# Side-Chain Replacements in a Nanobody Against a Kazal-Like Domain

The target was a Kazal-like domain-containing protein from a Marinimicrobia bacterium.

Target sequence: MKRLCLISILLFVFACDDEDKKNCIDESKISDEQCIEIYDPVCGCDEKTYSNYCFAEKAGVTEWTKGKCN

Starting nanobody, numbered sequentially along the chain: DVQLVESGGGLVQAGGSLRVSCAASGRTDSLAAMGWFRQAPGKEREFVAAINLPSGSTYYADSVKGRFTISRDSAKNTVYLQMNSLKPEDTAVYYCAASERYSLSYIRKEEGYSYWGQGTQVTVSS

Here is the predicted structure of the unmutated complex.
């Protein structure tokens, strides 16, 4: 697939974000560990909302902010 | 909307210990990370230590590992830097920093932090 690479200010959600999502997820940090079931959502750099920081980190997410994604 | 106030700096002899504190106020519920940086006279500000607030994970510059400990008191929105085995090279203004974003790539970098305190002077005499 051609890399559109909007390098422009626009949306980074096209084919180029495959590289960004790969950098967002560190596969060596993916785990099966149980997380506490407290709802305190974070928005991962993969643009997914996780129930709390633990679920994001368990999925290998390396960057997040407090709160739900849009 | 977040303010950081450092305290606890002072003069200490080499080999001694000192604890500096950083109190956060304002919209602190959004904070994901806090850290300490320092700037010696004539040098650029450098990373010292940081903590991921939800997870408690800590990060240290190599020059302070084993001597400094970052910790938190979540009830008071306060982060501490315990500095042991102090050396004259540790003399600097120590700045508290905070971020609403946790980033593994930026936790050790100034660019990872949006809020900064005014600094507290630590002077280590030989």
């Amino acid at each position: 697939m051609k890399r559109l690479c909007l390098i422009s200010i626009l949306l980074f959600v096209f084919a180029c974000d495959d590289e960004d999502k790969k950098n967002c997820i560190d596969e060596s940090k993916i785990s099966d560990e149980q997380c506490i079931e407290i709802y305190d959502p974070v928005c991962g750099c993969d643009e997914k909302t996780y129930s709390n920081y633990c679920f994001a980190e368990k999925a290998g997410v390396t960057e997040w902010t407090k709160g739900k994604c849009n | 909307d977040v303010q950081l106030v450092e305290s606890g700096g002072g003069l200490v002899q080499a080999g001694g210990s000192l604890r500096v504190s950083c109190a956060a106020s304002g919209r602190t519920d959004s904070l994901a990370a806090m850290g300490w940086f320092r700037q010696a006279p004539g040098k650029e500000r450098e990373f010292v230590a940081a903590i991921n607030l939800p997870s408690g994970s800590t990060y240290y510059a190599d020059s302070v590992k084993g001597r400094f400990t970052i910790s938190r008191d979540s009830a008071k929105n306060t982060v501490y830097l315990q500095m042991n085995s102090l050396k004259p090279e540790d003399t600097a203004v120590y700045y508290c920093a905070a971020s609403e974003r946790y980033s593994l790539s930026y936790i050790r970098k100034e660019e990872g932090y949006s809020y900064w305190g005014q600094g507290t002077q630590v002077t280590v005499s030989s």

All structures and binding effects described here were computed, and none was measured in a laboratory.

## Candidate 1: S55->N

The replacement S55->N, in CDR2 of the nanobody, was predicted to be damaging. The serine had rested against Y53 in the target's helix, but with asparagine the model found no reliable arrangement of the complex. Both side chains are polar, so the extra size of the amide was a plausible cause. The starting sequence remained the working design.

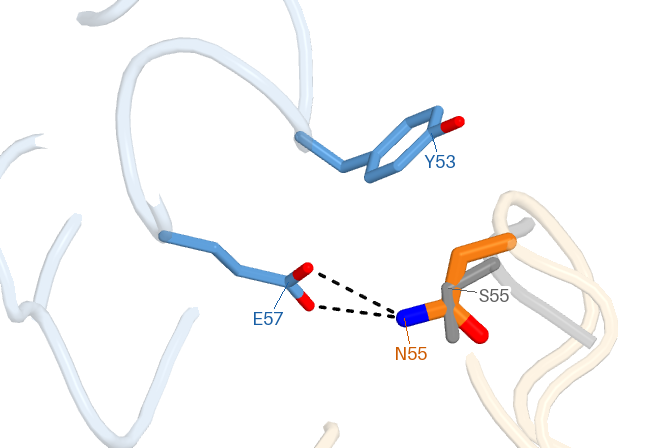
S55->N beside target Y53 and E57, with the old side chain in gray, the new one in orange and target residues in blue. These views use one predicted model apiece and draw its polar contacts as dashes; the text follows the consensus of the predictions, so the two can differ.

## Candidate 2: L104->S

L104->S, in CDR3, was tolerated, leaving predicted binding about the same. The leucine had lain against T62, in a target loop, and formed a main-chain hydrogen bond with it. Serine gave up the packing but kept the bond, suggesting that the backbone mattered more here than the hydrophobic side chain. The working design kept L104.

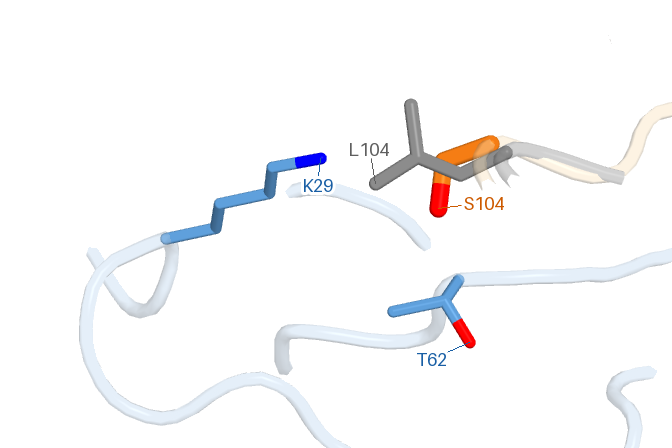
L104->S with target K29 and T62.

## Candidate 3: D29->L

For D29->L, in CDR1, the predicted effect was neutral. Aspartate and leucine made the same backbone hydrogen bond to target K66. Although an acid might be expected to suit a neighboring lysine, this contact apparently did not depend on the charge. The replacement was not carried forward.

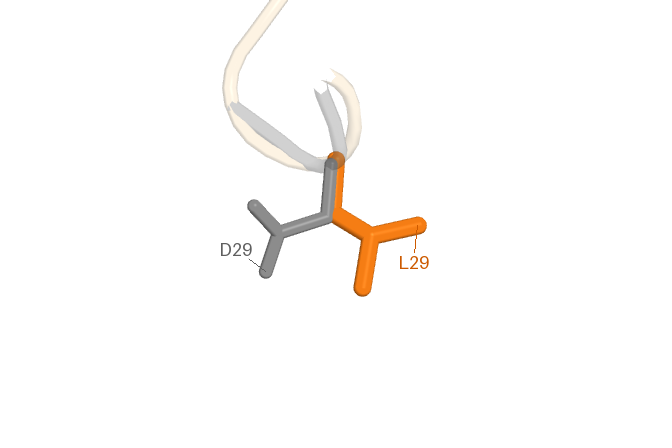
D29->L, with no target residue near enough to be drawn.

## Candidate 4: P54->I

P54->I, in CDR2, gave a poorer predicted binder. Proline had nestled against the aromatic rings of target Y53 and W64. Isoleucine still touched Y53, but met V42 and K66 in place of W64. Elsewhere, binder A32 lost its packing on W64, and binder N52 lost its hydrogen bond to target E57.

Proline is compact and restricts the backbone, so exchanging it for a branched side chain may have shifted how the loops sat on the target. P54 stayed.

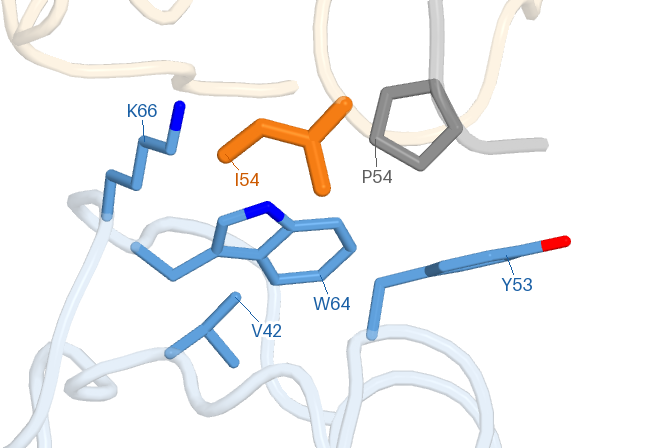
P54->I among target V42, Y53, W64 and K66.

## Candidate 5: P54->M/R101->K/S103->N

The candidate carrying P54->M/R101->K/S103->N was much less likely to bind, by the model. In the working design, P54 lay against target Y53 and W64. In CDR3, R101 packed against target E63 and T65 and formed a salt bridge with E63, while S103 touched and hydrogen-bonded to that same glutamate.

No dependable structure emerged for the variant, which was set aside. Removing the proline may have contributed, as in candidate 4, but the individual effects could not be separated.

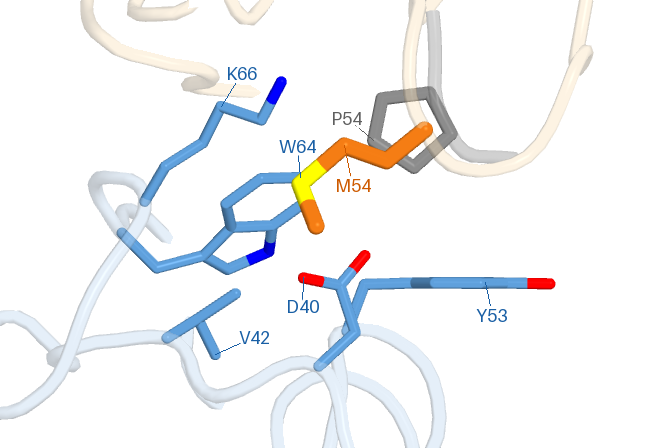
P54->M, one of this candidate's replacements, with target D40, V42, Y53, W64 and K66.

## Candidate 6: Y106->K

Y106->K, in CDR3, was predicted to be advantageous. Neither tyrosine nor lysine made a persistent contact with the target, and binder S103 actually lost its hydrogen bond to target E63, so the contacts did not explain the gain. An effect on loop shape, or a general attraction between lysine and this acidic target, was possible but unproven. This candidate became the working design.

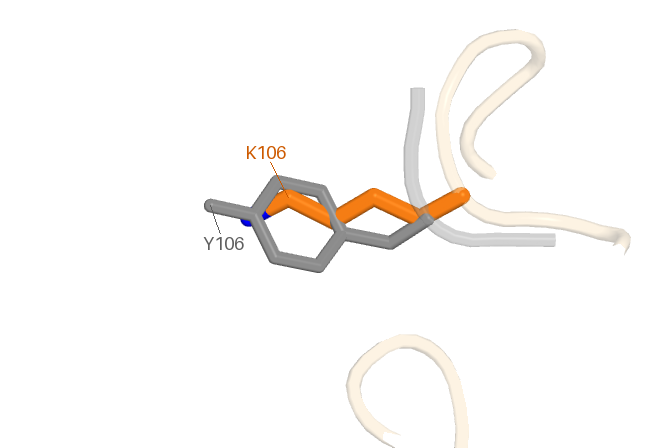
Y106->K, with no target residue within drawing range.

## Candidate 7: S55->L

With S55->L, the predicted effect was strongly negative. Leucine might have seemed a good hydrophobic partner for target Y53, which the serine had touched, yet the model could no longer place the nanobody with confidence. Together with the asparagine result, this suggested limited room beside the ring. S55 was retained.

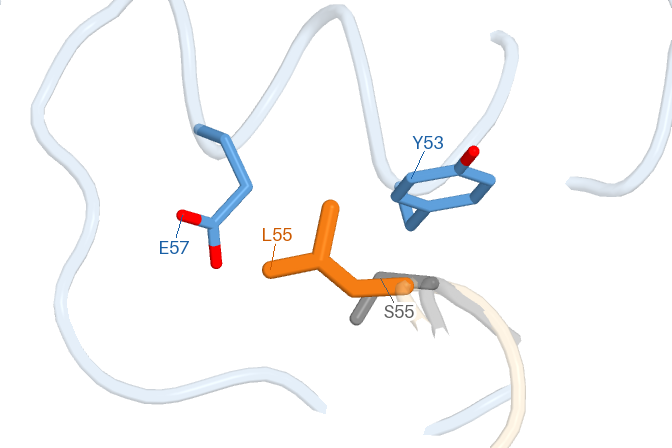
S55->L next to target Y53 and E57.

## Candidate 8: L31->A

Introducing L31->A into CDR1 made binding less likely, by the model. Leucine had only grazed target K66, and alanine did the same, so the contacts offered no explanation. The larger side chain may have helped support the loop's own shape. The working design kept its leucine.

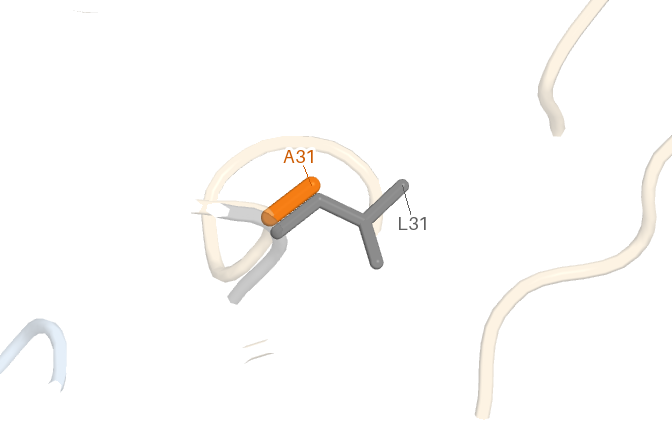
L31->A, with no target residue close enough to appear.

## Candidate 9: S55->V

S55->V produced a far poorer predicted binder and was dropped. Where serine had packed against target Y53, valine left the binding arrangement uncertain. Valine is only modestly larger, but it branches close to the backbone and has no hydroxyl. Since asparagine, leucine and valine all fared worse, the simplest inference was that position 55 needed a very small side chain, with the two hydrophobic choices least suitable.

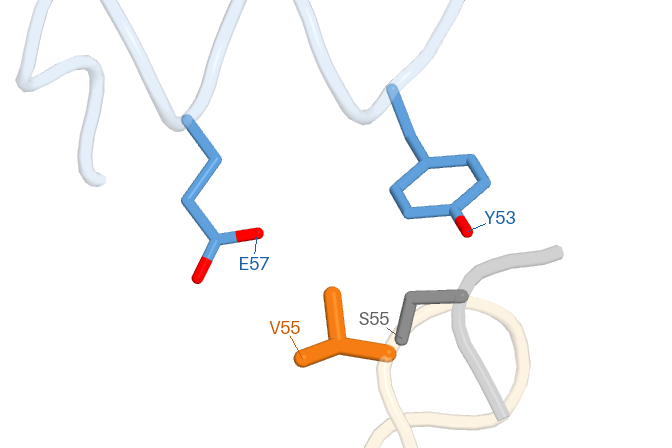
S55->V alongside target Y53 and E57.

## Candidate 10: A32->V/N52->D/S103->K

The combination A32->V/N52->D/S103->K was predicted to be severely damaging. In the working design, A32 in CDR1 and N52 in CDR2 both leaned on target W64. N52 also hydrogen-bonded to target E57, and S103 lay against target E63.

The variant yielded no trustworthy complex. Aspartate would have put a negative charge near E57 and removed the amide's hydrogen-bond donor, while valine and lysine added bulk. Any of these could have been responsible, and none was carried forward.

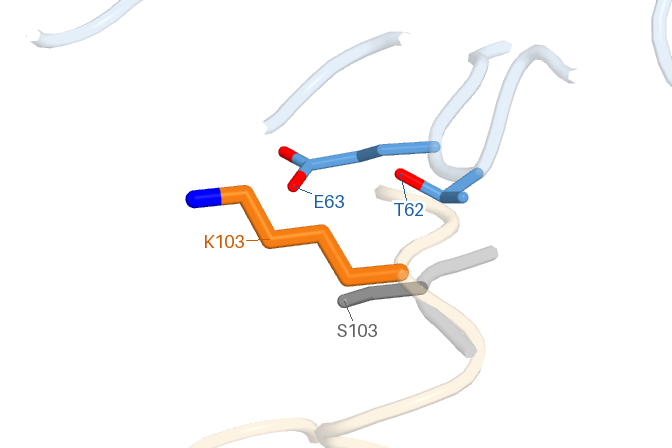
S103->K near target T62 and E63, with the variant superimposed on the earlier design's pose.

## Candidate 11: A33->V/N52->Q/L104->S

A33->V/N52->Q/L104->S gave a better predicted binder. Position 33, in CDR1, had no lasting target contact as either alanine or valine. Q52 preserved the hydrogen bond to target E57 and the packing on W64, consistent with a neutral amide suiting this site. S104 again kept the main-chain bond to target T62 without leucine's packing.

Nearby, binder S103 regained its hydrogen bond to target E63, while R101 stopped packing on E63 but kept its salt bridge. L104->S alone had been neutral in an earlier background, and the gain could not be assigned to any one replacement. All three entered the working design.

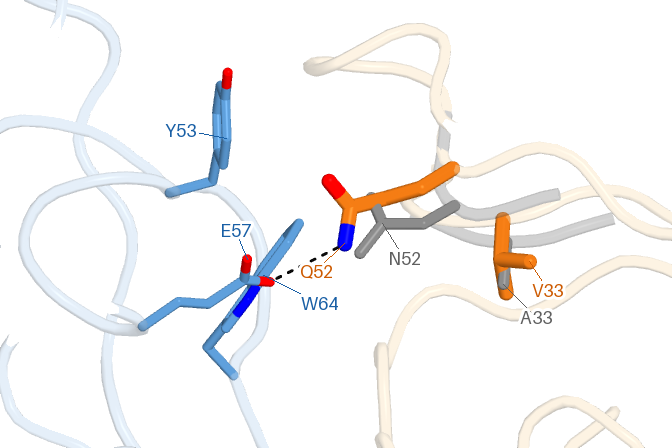
N52->Q and A33->V with target Y53, E57 and W64.

## Candidate 12: R101->Y

The predicted effect of R101->Y was sharply negative. Arginine had formed a salt bridge with target E63 and packed against T65. Tyrosine packed against both residues and hydrogen-bonded to E63, so it was not short of contacts. The charge pairing was gone, but the rigid ring may also have fitted poorly along the target strand, and this comparison could not distinguish the two effects. The working design was unchanged.

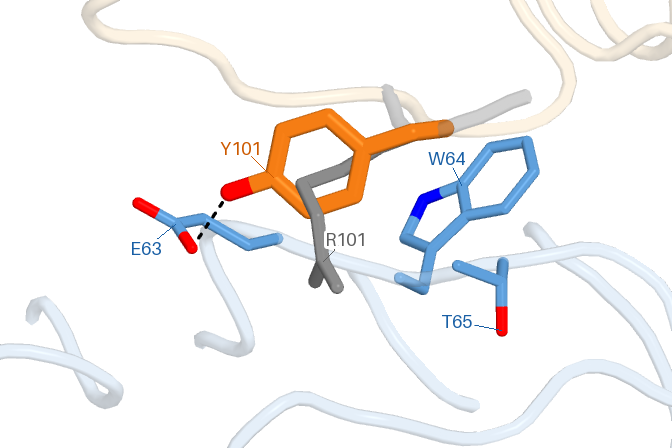
R101->Y with target E63, W64 and T65.

## Candidate 13: Y102->S

After Y102->S, in CDR3, the nanobody was far less likely to bind, by the model. Serine kept the tyrosine's main-chain hydrogen bond with target W64 and still touched that residue. Around target E63, binder R101 regained its packing and S103 lost its hydrogen bond.

These shifts hardly accounted for so large a drop, since the same S103 bond had disappeared in candidate 6. More plausibly, a serine could not cover the broad tryptophan surface as an aromatic ring did. Y102 was kept.

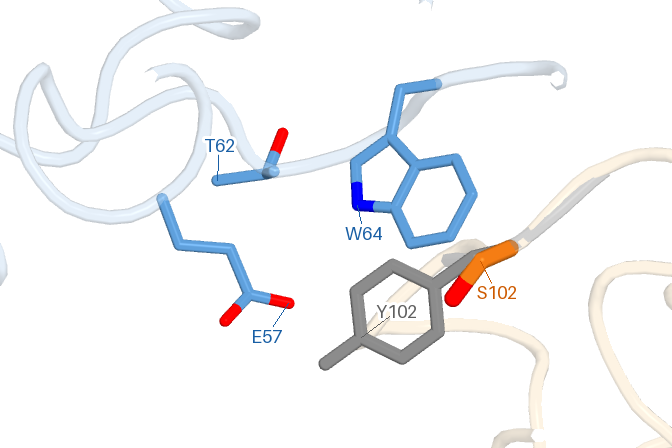
Y102->S with target E57, T62 and W64.

## Candidate 14: S103->R

S103->R was predicted to be damaging. Serine had packed against target E63 and hydrogen-bonded to it. Arginine kept only the packing and formed no salt bridge, despite its complementary charge. A long side chain may have been poorly placed to engage the glutamate from here. The asparagine and lysine results were compatible with a preference for small size, although those came with other replacements. Serine remained.

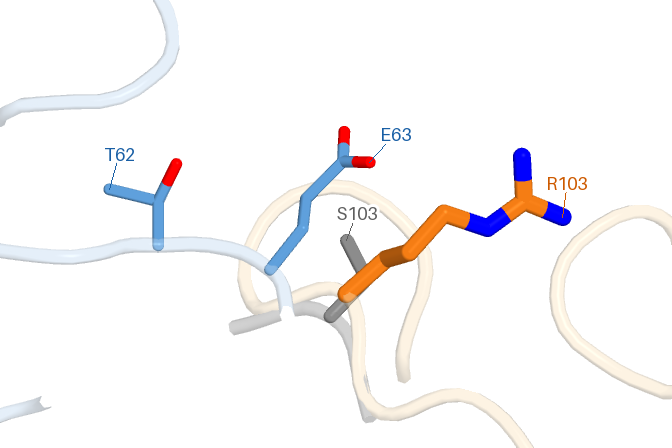
S103->R beside target T62 and E63.

## Candidate 15: R101->S

For R101->S, the predicted effect was positive. The salt bridge to target E63 disappeared, but serine maintained the packing on T65 and added a hydrogen bond to it. Its binder neighbor E100 also gained a main-chain hydrogen bond with target K66.

The small side chain probably let CDR3 settle more closely along the target strand. It also suggested that tyrosine's bulk, more than the missing charge, had been the difficulty in candidate 12. This became the working design.

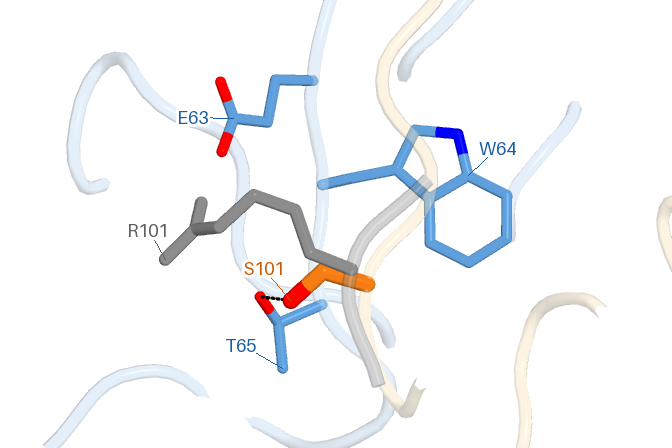
R101->S with target E63, W64 and T65.

## Candidate 16: Q52->W

Q52->W made a much poorer predicted binder and was not adopted. Glutamine had hydrogen-bonded to target E57 while resting against W64. With tryptophan, the model reached no convincing complex. The large indole probably could not fit where the slimmer amides of asparagine and glutamine had, or present its donor to E57 in the same way.

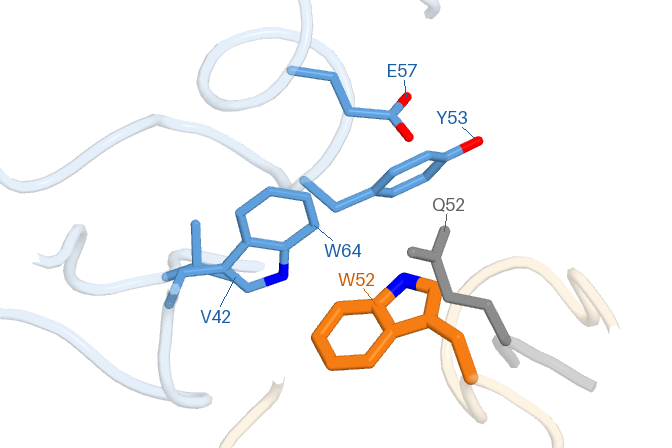
Q52->W among target V42, Y53, E57 and W64.

## The final design and the target's preferences

The best design overall was candidate 15, which carried A33->V/N52->Q/R101->S/L104->S/Y106->K. It was a far better predicted binder than the starting nanobody, and its interface was modelled with confidence.

Final sequence: DVQLVESGGGLVQAGGSLRVSCAASGRTDSLAVMGWFRQAPGKEREFVAAIQLPSGSTYYADSVKGRFTISRDSAKNTVYLQMNSLKPEDTAVYYCAASESYSSSKIRKEEGYSYWGQGTQVTVSS

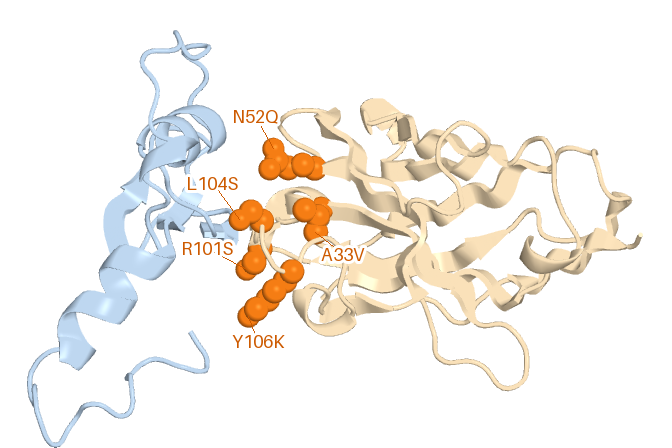
The whole final complex, with the target in pale blue, the binder in pale orange and side chains that differ from the start as orange spheres.

The predictions favored a CDR3 lying along the target's strand and adjoining loop, with main-chain hydrogen bonds from binder E100 to K66, Y102 to W64 and S104 to T62. Small polar residues suited this stretch: S101 hydrogen-bonded to target T65, S103 rested against E63, and serine sufficed at 104. Position 102 was the exception, where the large aromatic side chain was preferred.

Target W64 was the center of the packing, met by binder A32, Q52, P54 and Y102. Toward the target helix, the model favored a neutral amide at 52 to bond with E57, and proline at 54 and serine at 55 against Y53. Away from these close contacts, it preferred leucine to alanine at 31 and lysine to tyrosine at 106, while position 29 accepted either aspartate or leucine.

The changes to avoid, according to the predictions, were enlarging S55, replacing P54, shrinking Y102, and placing tryptophan at 52, tyrosine at 101 or arginine at 103. A salt bridge to target E63 was dispensable, and a close backbone fit appeared to count for more.